The target is a DUF4280 domain-containing protein from Flavobacteriaceae: MEDYIVVESATMQCKYGSVESSFLNSEDHGFKIEDKNPILDSNVNICDFIFCCLHKKACEFETLEKKWLNTANSGTAEGKYITTKSVLLCKQGGVISIVNSGQDCIIEKAGTLKIVGLK

The starting antibody Fv, numbered sequentially along each chain, is: VH: QVQLVQSGAEVKKPGASVKVSCKASGYTFTDYDLNWMRQAPGQGLEWMGWINIIFNVIKYADKFQGRVTFTLDTSISTAYMELSRLRSDDTAVYYCARPEEKGTGFAYWGQGTLVTVSS VL: DVVMTQSPLSLPVTLGQPASISCRSSQSLDSSDVPSYLHWYLQKPGQSPQLLIYKISNRASGVPDRFSGSGSGTDFTLKISRVEAEDVGVYYCMQEQPTTATFGQGTKLEIK

Co-folded model of the target and the binder:
Amino acid sequence: MEDYIVVESATMQCKYGSVESSFLNSEDHGFKIEDKNPILDSNVNICDFIFCCLHKKACEFETLEKKWLNTANSGTAEGKYITTKSVLLCKQGGVISIVNSGQDCIIEKAGTLKIVGLK
Amino acid sequence: QVQLVQSGAEVKKPGASVKVSCKASGYTFTDYDLNWMRQAPGQGLEWMGWINIIFNVIKYADKFQGRVTFTLDTSISTAYMELSRLRSDDTAVYYCARPEEKGTGFAYWGQGTLVTVSS
Amino acid sequence: DVVMTQSPLSLPVTLGQPASISCRSSQSLDSSDVPSYLHWYLQKPGQSPQLLIYKISNRASGVPDRFSGSGSGTDFTLKISRVEAEDVGVYYCMQEQPTTATFGQGTKLEIK
């Protein structure tokens, strides 16, 4: 999977989760891709994954490190954008990864901010 | 049959670096996290760090932060641990290990690699 | 950081007699914000460590039923109901969290 900037409509999965998840919110940082807000590494506010196959019970997702890892090199004063290679660690031992960047057009490739913003 | 086969013994001088390899077989290398430990002669086991292989996410024990580097070559199912600026008290047997399942301890261990640091 | 303290550090035992090894954590494993698990290992002379007990009381594959683990909170115990010659070695407890681990300092079991 090539590196794309993740936007607010992205979907994600946990290695042990029963369903895909999405962001609960997003913030306008002054830059949009396909009329959608990019996600900063500090935005860990996501839906849970319903059932945890590791612990055999309801998902109790909570971030281990309060931020996404493997971010883009670009961002804002408030943080770095996350990409389709970014991961989030769950306190319960899960690893959360991006399934879909939320970008509708696949003609743009991830990289620097100057590559993103084209449809 | 799950196996972790490590590189052979090494003798190094103070200030040098050593790179120990751990080759996995009998399973899908990227499906399991890997841990590194060491054991000085006559001493107890010491955890050095952890790596999630599929996403290359690493945690080092504080004691080794800044001197240890974990790397991977997934094309040959091999993990590496490099320790720099060696001192005599780095003389130890170094181990790689993985769990049966997340959170169940380390069921599979490499055979160990003796690193001797002497002037 | 969690510190694991074992006692005794040296344990001479007569063949056929029971043995008990204690492991104490500096923080309660039950009240941690992250899952915290307690495991036991045996390292026989000249060998790599082997997993004996995981998650306090579960025997690893191939481990005889004379080994048992118990405990909660900060206090954990490994018991051998009848020590055999093959049980000689160093026993380690280990606390595990999702991305970290900490070993106790070890208990050397010897036949007297």

All structures and changes in binding described here are computed predictions, not experimental observations.

The first variant carries light-chain P35L in CDR-L1. The starting design, which serves as the initial template, cannot be placed reliably on the target, so Pro35 has no assignable contacts. The variant's predicted affinity rises above that of the start. Leu35 rests against target His55 and Gln92, and its backbone hydrogen-bonds to the backbone of target Lys91. A more flexible backbone and a longer nonpolar side chain may help the loop settle in this setting. The variant becomes the template.

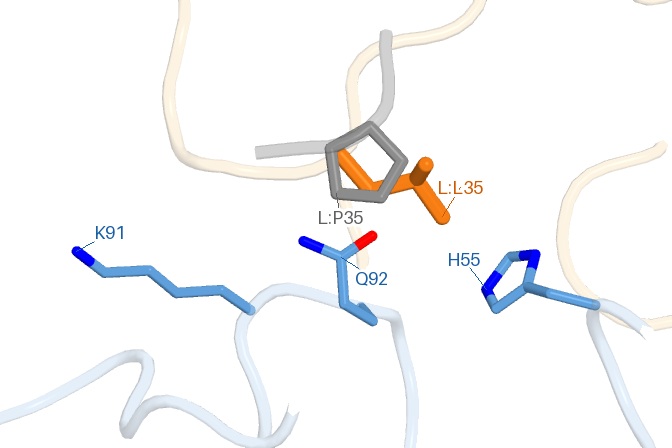
Light-chain P35L, with the old side chain in gray, the new one in orange, and target His55, Lys91 and Gln92 in blue. Each close-up shows one of several predicted models, with close polar atoms joined by dashes; the text follows the consensus of the predictions, so the two can differ.

Light-chain D33G removes a CDR-L1 aspartate that lies against target Lys91 and forms a salt bridge with it. Following this swap, the antibody is expected to bind about as tightly as the template. The Gly33 backbone hydrogen-bonds to target Gln92, which may offset the lost charge pair. The template keeps Asp33.

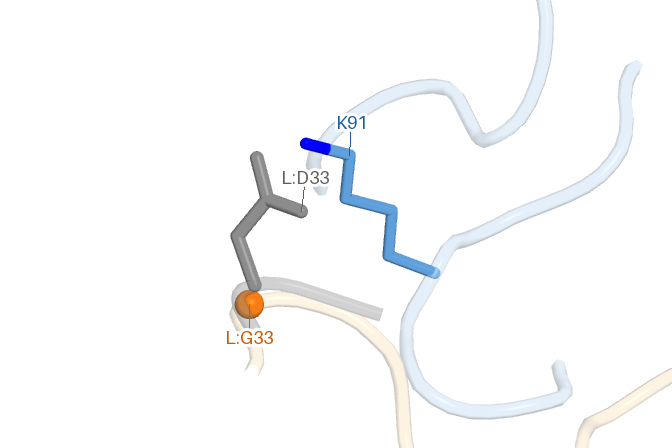
Light-chain D33G beside target Lys91.

Light-chain D33R reverses the charge of the same partner of target Lys91. This variant is predicted to roughly keep the template's affinity. Arg33 brings a positive charge close to that lysine, but forms a salt bridge with target Glu62 and a backbone hydrogen bond to target Gln92. Elsewhere, heavy-chain Val57 loses contact with target Val87. Gains and losses appear to cancel, and the swap is not retained.

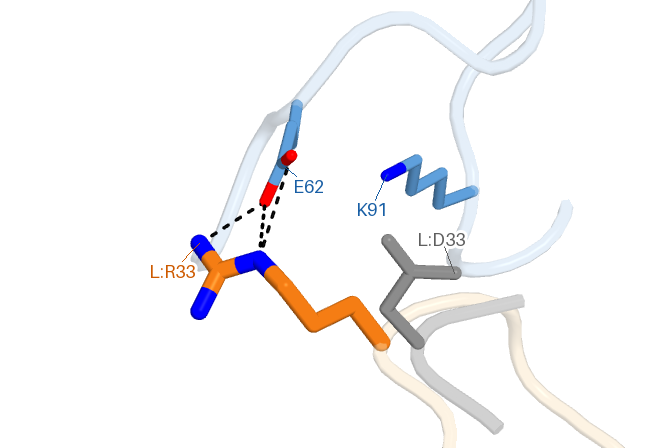
Light-chain D33R with target Glu62 and Lys91.

Light-chain P98M replaces a CDR-L3 proline that sits against target Gly93, a strand residue. The variant is modelled as a far weaker binder than the template and is set aside. No reliable binding arrangement emerges. Glycine leaves the target backbone exposed, and a compact proline ring probably fits that surface better than a long, flexible methionine.

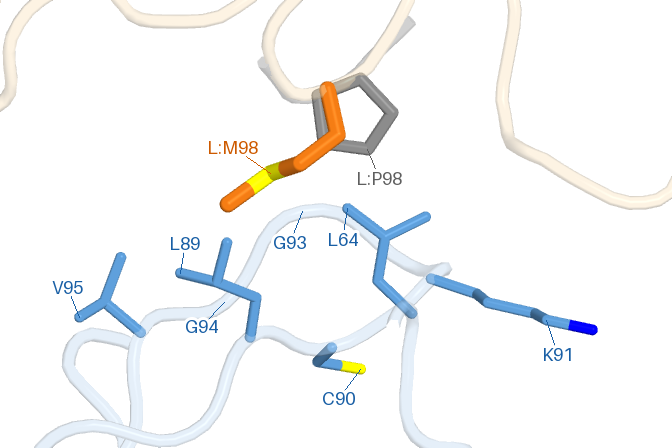
Light-chain P98M near target Leu64 and the stretch from Leu89 to Val95, including Gly93.

Heavy-chain K102P alters a CDR-H3 lysine that contacts target Leu54 and Gly93. Computed affinity sinks far below that of the template, and the antibody's placement becomes uncertain. Proline may lack the reach of lysine's aliphatic stem, or its restricted backbone may distort the loop. Lys102 stays.

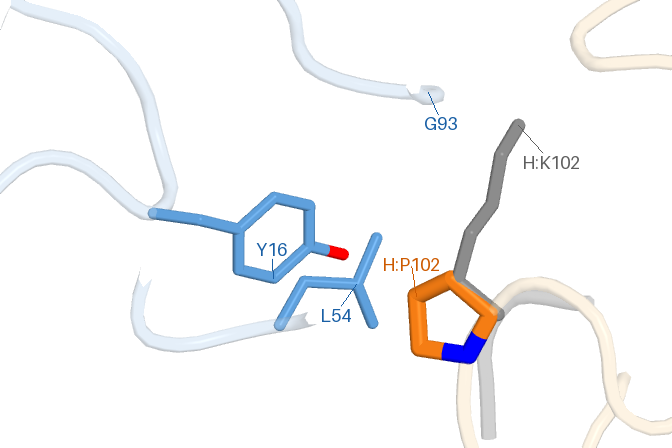
Heavy-chain K102P with target Tyr16, Leu54 and Gly93.

Light-chain P98S puts a small polar residue in place of the proline that covers target Gly93. With this swap, the antibody is predicted to bind much less tightly. It has no dependable docked structure, and Pro98 is kept. Since serine fares poorly as methionine does, excess bulk is unlikely to be the whole explanation, and the ring's shape or rigidity probably matters.

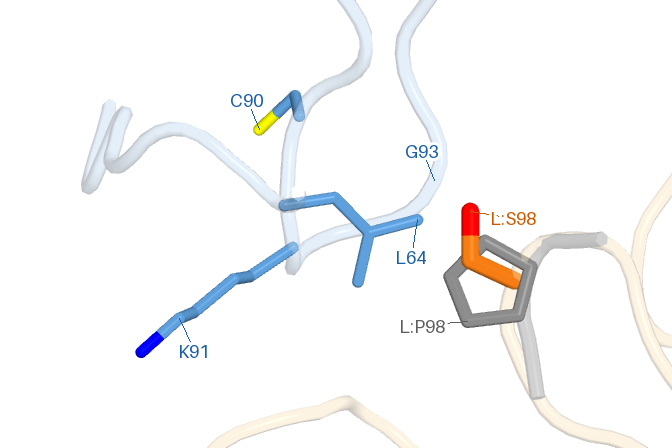
Light-chain P98S with target Leu64, Cys90, Lys91 and Gly93.

The next variant combines light-chain L35N and P98N. In the template, Leu35 contacts target His55, Gln92 and the Lys91 backbone, while Pro98 meets target Gly93. The variant is expected to lose a great deal of affinity and is not carried forward. The modelled complex is too uncertain to assign contacts to either asparagine. The two effects cannot be separated, although the earlier swaps at light-chain position 98 suggest that losing the proline could suffice.

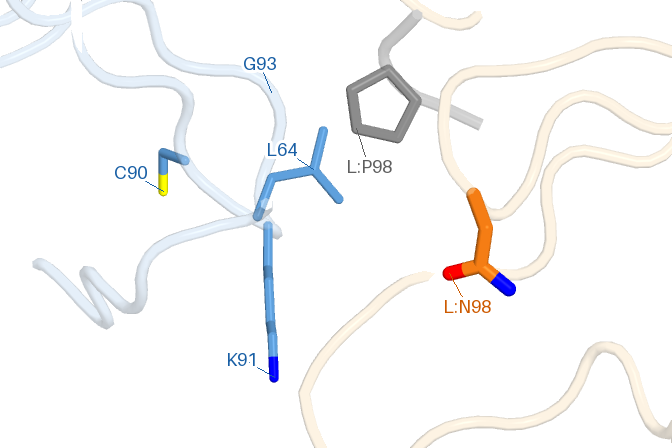
Light-chain P98N, with the variant laid onto the template's pose, near target Leu64, Cys90, Lys91 and Gly93.

Heavy-chain F55Y and G103F are made together. Phe55, in CDR-H2, lies across target strand residues Val87, Val95 and Ser97 and makes a backbone hydrogen bond to target Asn70, whereas Gly103, in CDR-H3, has no consistent contact. The variant is a stronger predicted binder than the template. Tyr55 keeps the old contacts and adds a hydrogen bond to target Ser97, and Phe103 nestles against target Leu54, His55, Gln92 and Gly93. Light-chain Asp33 and Val34 no longer pack against target Lys91, and light-chain Leu35 leaves target His55. The new ring at position 103 plausibly fills vacant space, but this comparison isolates neither swap. Both enter the template.

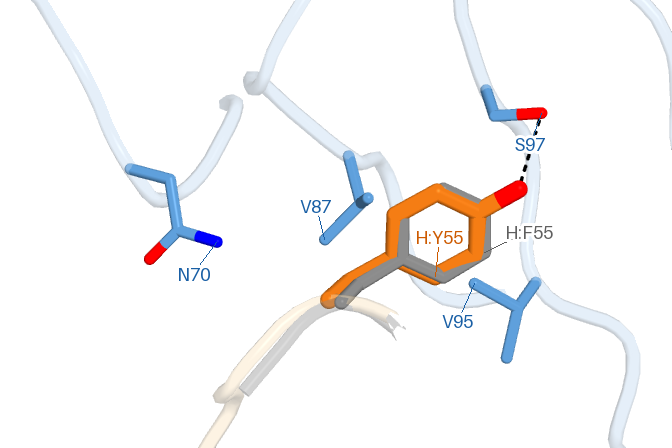
Heavy-chain F55Y with target Asn70, Val87, Val95 and Ser97.

Light-chain Y37V shortens a CDR-L1 residue that only grazes target His55. Predicted affinity stays about level with the template. Val37 makes no persistent contact, while light-chain Leu35 regains its backbone hydrogen bond with target Lys91. The glancing tyrosine contact seems dispensable, but the template is unchanged.

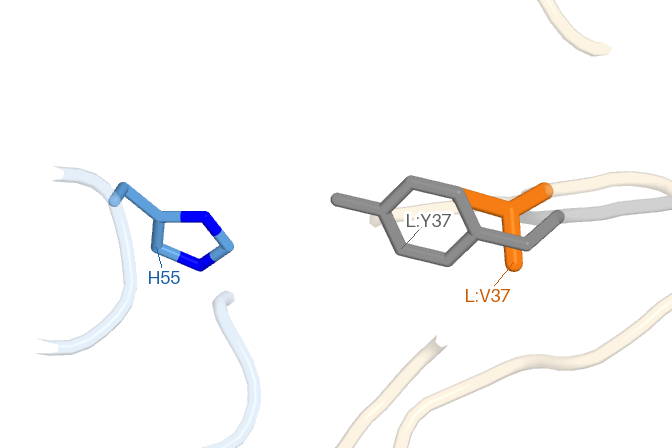
Light-chain Y37V beside target His55.

Light-chain Y37S exchanges the same tyrosine, at the edge of target His55, for serine. After this swap, the antibody is expected to bind less tightly, so Tyr37 remains. Like valine, serine has no stable contact with the target. Light-chain Val34 gains packing against target Lys91 and Leu35 gains a backbone hydrogen bond to it, so the contacts do not explain the decline. Nonpolar bulk, which tyrosine and valine both supply, may support the antibody's own loops.

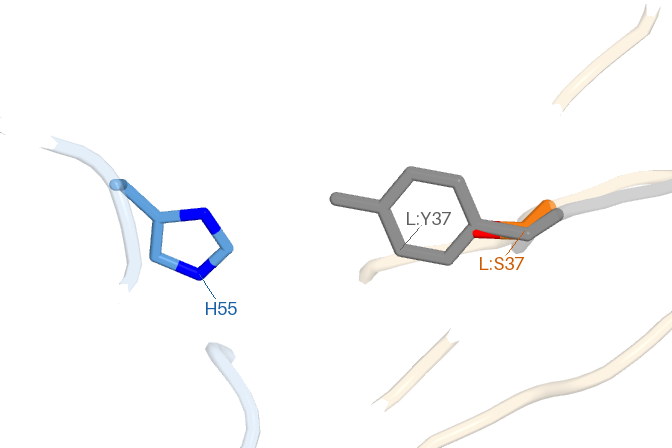
Light-chain Y37S beside target His55.

Heavy-chain D31N and N52D change two peripheral residues: Asp31 in CDR-H1 brushes target Lys15, and Asn52 in CDR-H2 lightly touches target Val95. The variant is predicted to keep about the template's affinity. Asn31 has no lasting contact, but Asp52 and heavy-chain Asp33 both form salt bridges with target Lys15. Heavy-chain Tyr55 also meets that lysine, and heavy-chain Val57 reaches target Leu89. In exchange, Tyr55 loses its hydrogen bonds to target Asn70 and Ser97, and heavy-chain Lys102 leaves target Gly93. The new interactions apparently only compensate for those lost, and neither swap is kept.

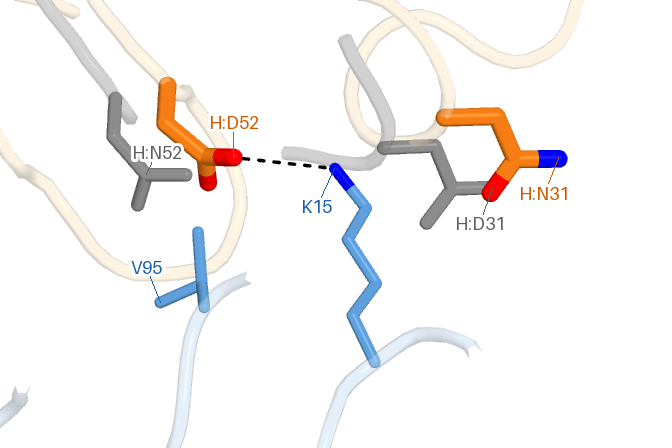
Heavy-chain N52D and D31N with target Lys15 and Val95.

Heavy-chain F103N replaces the ring lodged among target Leu54, His55, Gln92 and Gly93 with a small amide. The result is a far weaker binder in the prediction, with no well-defined position on the target. Asparagine probably covers this patch poorly and brings polar groups that are costly to bury. This single swap supports an important role for Phe103, which is retained.

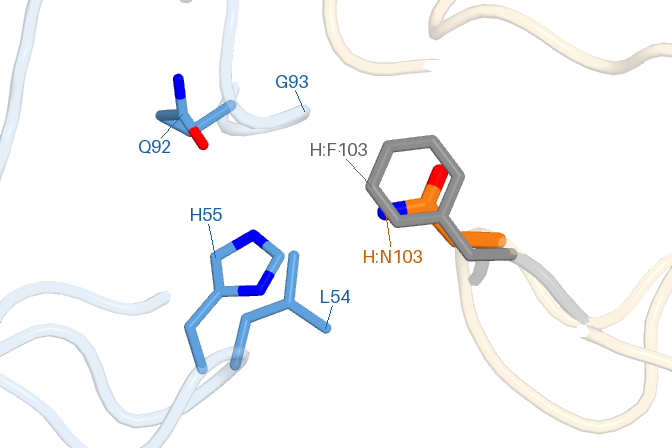
Heavy-chain F103N with target Leu54, His55, Gln92 and Gly93.

Heavy-chain I54E introduces a negative charge in CDR-H2, where Ile54 has no regular contact with the target. The variant's computed affinity climbs above that of the template. Glu54 does not engage the target either, so direct contacts do not account for the gain. Better solvation of the loop or a longer-range electrostatic effect is possible. The variant becomes the template.

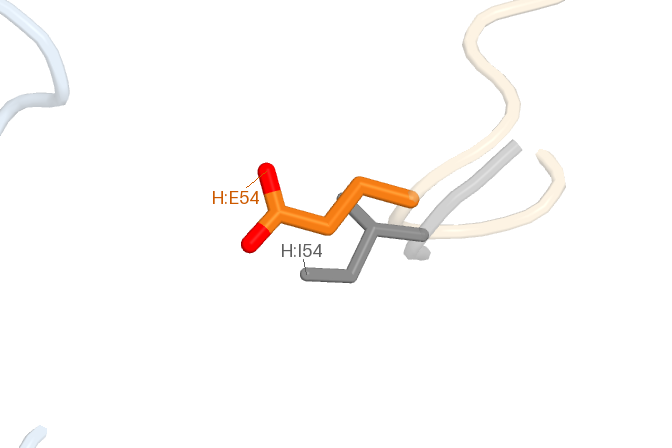
Heavy-chain I54E, with no target residue close enough to be drawn.

Heavy-chain Y55F and light-chain L35P restore two starting residues. Tyr55 covers target Val87, Val95 and Ser97 and hydrogen-bonds to Ser97 and Asn70, while Leu35 now touches only target Gln92. Following these swaps, the antibody is predicted to bind more tightly, and both are carried forward. Phe55 retains everything except the hydrogen bond to Ser97. Pro35 contacts both target His55 and Gln92, and light-chain Val34 shifts from target Leu64 to Lys91. Neither swap can be credited alone, but the tyrosine hydroxyl appears unnecessary. The earlier advantage of leucine over proline may depend on context, since heavy-chain Phe103 now engages the same target histidine and glutamine.

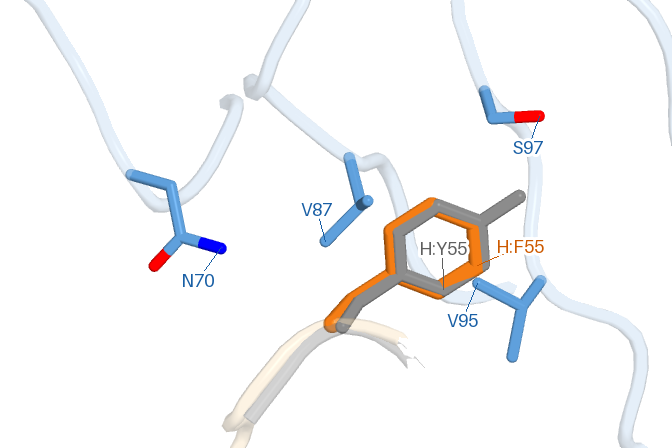
Heavy-chain Y55F with target Asn70, Val87, Val95 and Ser97.

Light-chain P98Q substitutes a long polar side chain for the proline on target Gly93. The variant is expected to lose much of its affinity. Gln98 hydrogen-bonds to target Tyr16, but the antibody sits differently on the target. As with the other replacements here, the likely cause is loss of a rigid, close fit that helps set the binding orientation. The template keeps Pro98.

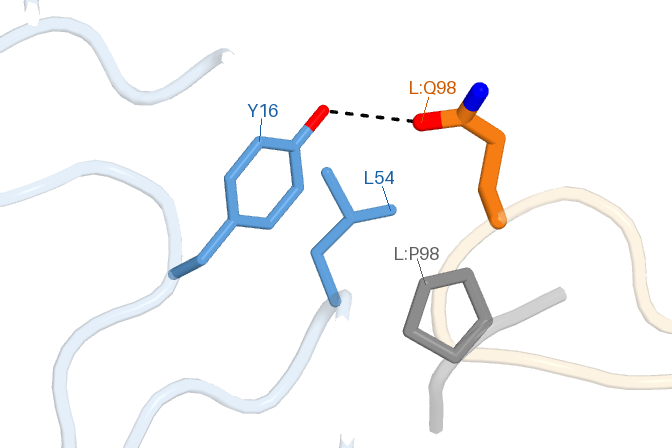
Light-chain P98Q, with the template laid onto the variant's pose, near target Tyr16 and Leu54.

Heavy-chain F103T places a short, branched residue where phenylalanine contacts target Leu54, His55, Gln92 and Gly93. The variant is modelled as a weaker binder than the template and is not adopted. Thr103 makes no sustained contact. Light-chain Val34 moves from target Lys91 to Leu64, and light-chain Pro35 trades target Gln92 for Lys91. Threonine, like asparagine, is probably too small and polar to span the surface that the ring covers.

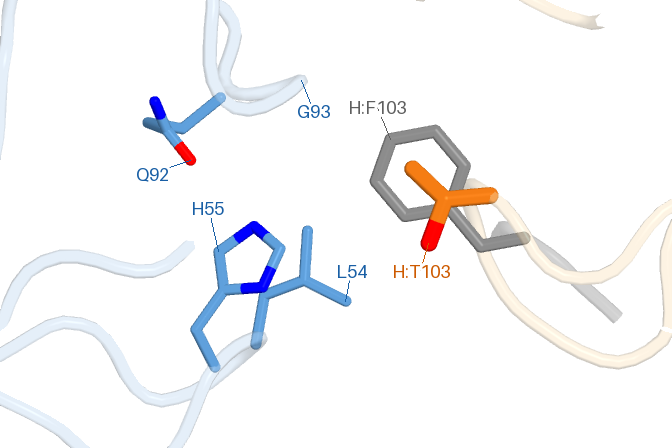
Heavy-chain F103T with target Leu54, His55, Gln92 and Gly93.

The best design overall is the template obtained after heavy-chain Y55F and light-chain L35P. It differs from the start only by heavy-chain I54E and G103F, yet is predicted to bind far better, with an interface modelled at moderate confidence.

Its sequence is: VH: QVQLVQSGAEVKKPGASVKVSCKASGYTFTDYDLNWMRQAPGQGLEWMGWINIEFNVIKYADKFQGRVTFTLDTSISTAYMELSRLRSDDTAVYYCARPEEKFTGFAYWGQGTLVTVSS VL: DVVMTQSPLSLPVTLGQPASISCRSSQSLDSSDVPSYLHWYLQKPGQSPQLLIYKISNRASGVPDRFSGSGSGTDFTLKISRVEAEDVGVYYCMQEQPTTATFGQGTKLEIK

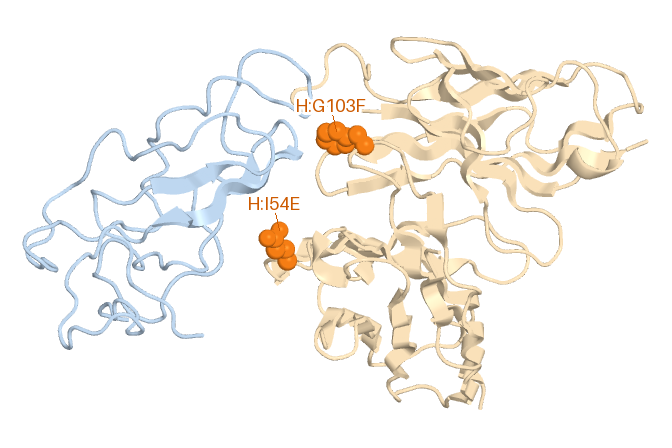
The whole final complex, with the target in pale blue, the antibody in pale orange, and the side chains that differ from the start as orange spheres.

Against this target, the predictions favor close, largely nonpolar packing around target Gly93 and the nearby loop residues Leu54, His55 and Gln92. That calls for a large aromatic residue at heavy-chain 103, the long lysine side chain at heavy-chain 102 and proline at light-chain 98. A second aromatic ring at heavy-chain 55 covers target Val87, Val95 and Ser97, with no apparent need for a hydroxyl. Light-chain Val34 and Pro35 add packing against target Lys91, His55 and Gln92, although the preference between proline and leucine at position 35 seems to depend on the surrounding residues.

Salt bridges link heavy-chain Lys59, which is not varied, to target Glu65, and light-chain Asp33, which tolerates glycine or arginine, to target Lys91. Away from the main contacts, the predictions prefer glutamate to isoleucine at heavy-chain 54, and tyrosine or valine to serine at light-chain 37. They disfavor replacing light-chain Pro98, introducing proline at heavy-chain 102 and putting a small polar residue at heavy-chain 103.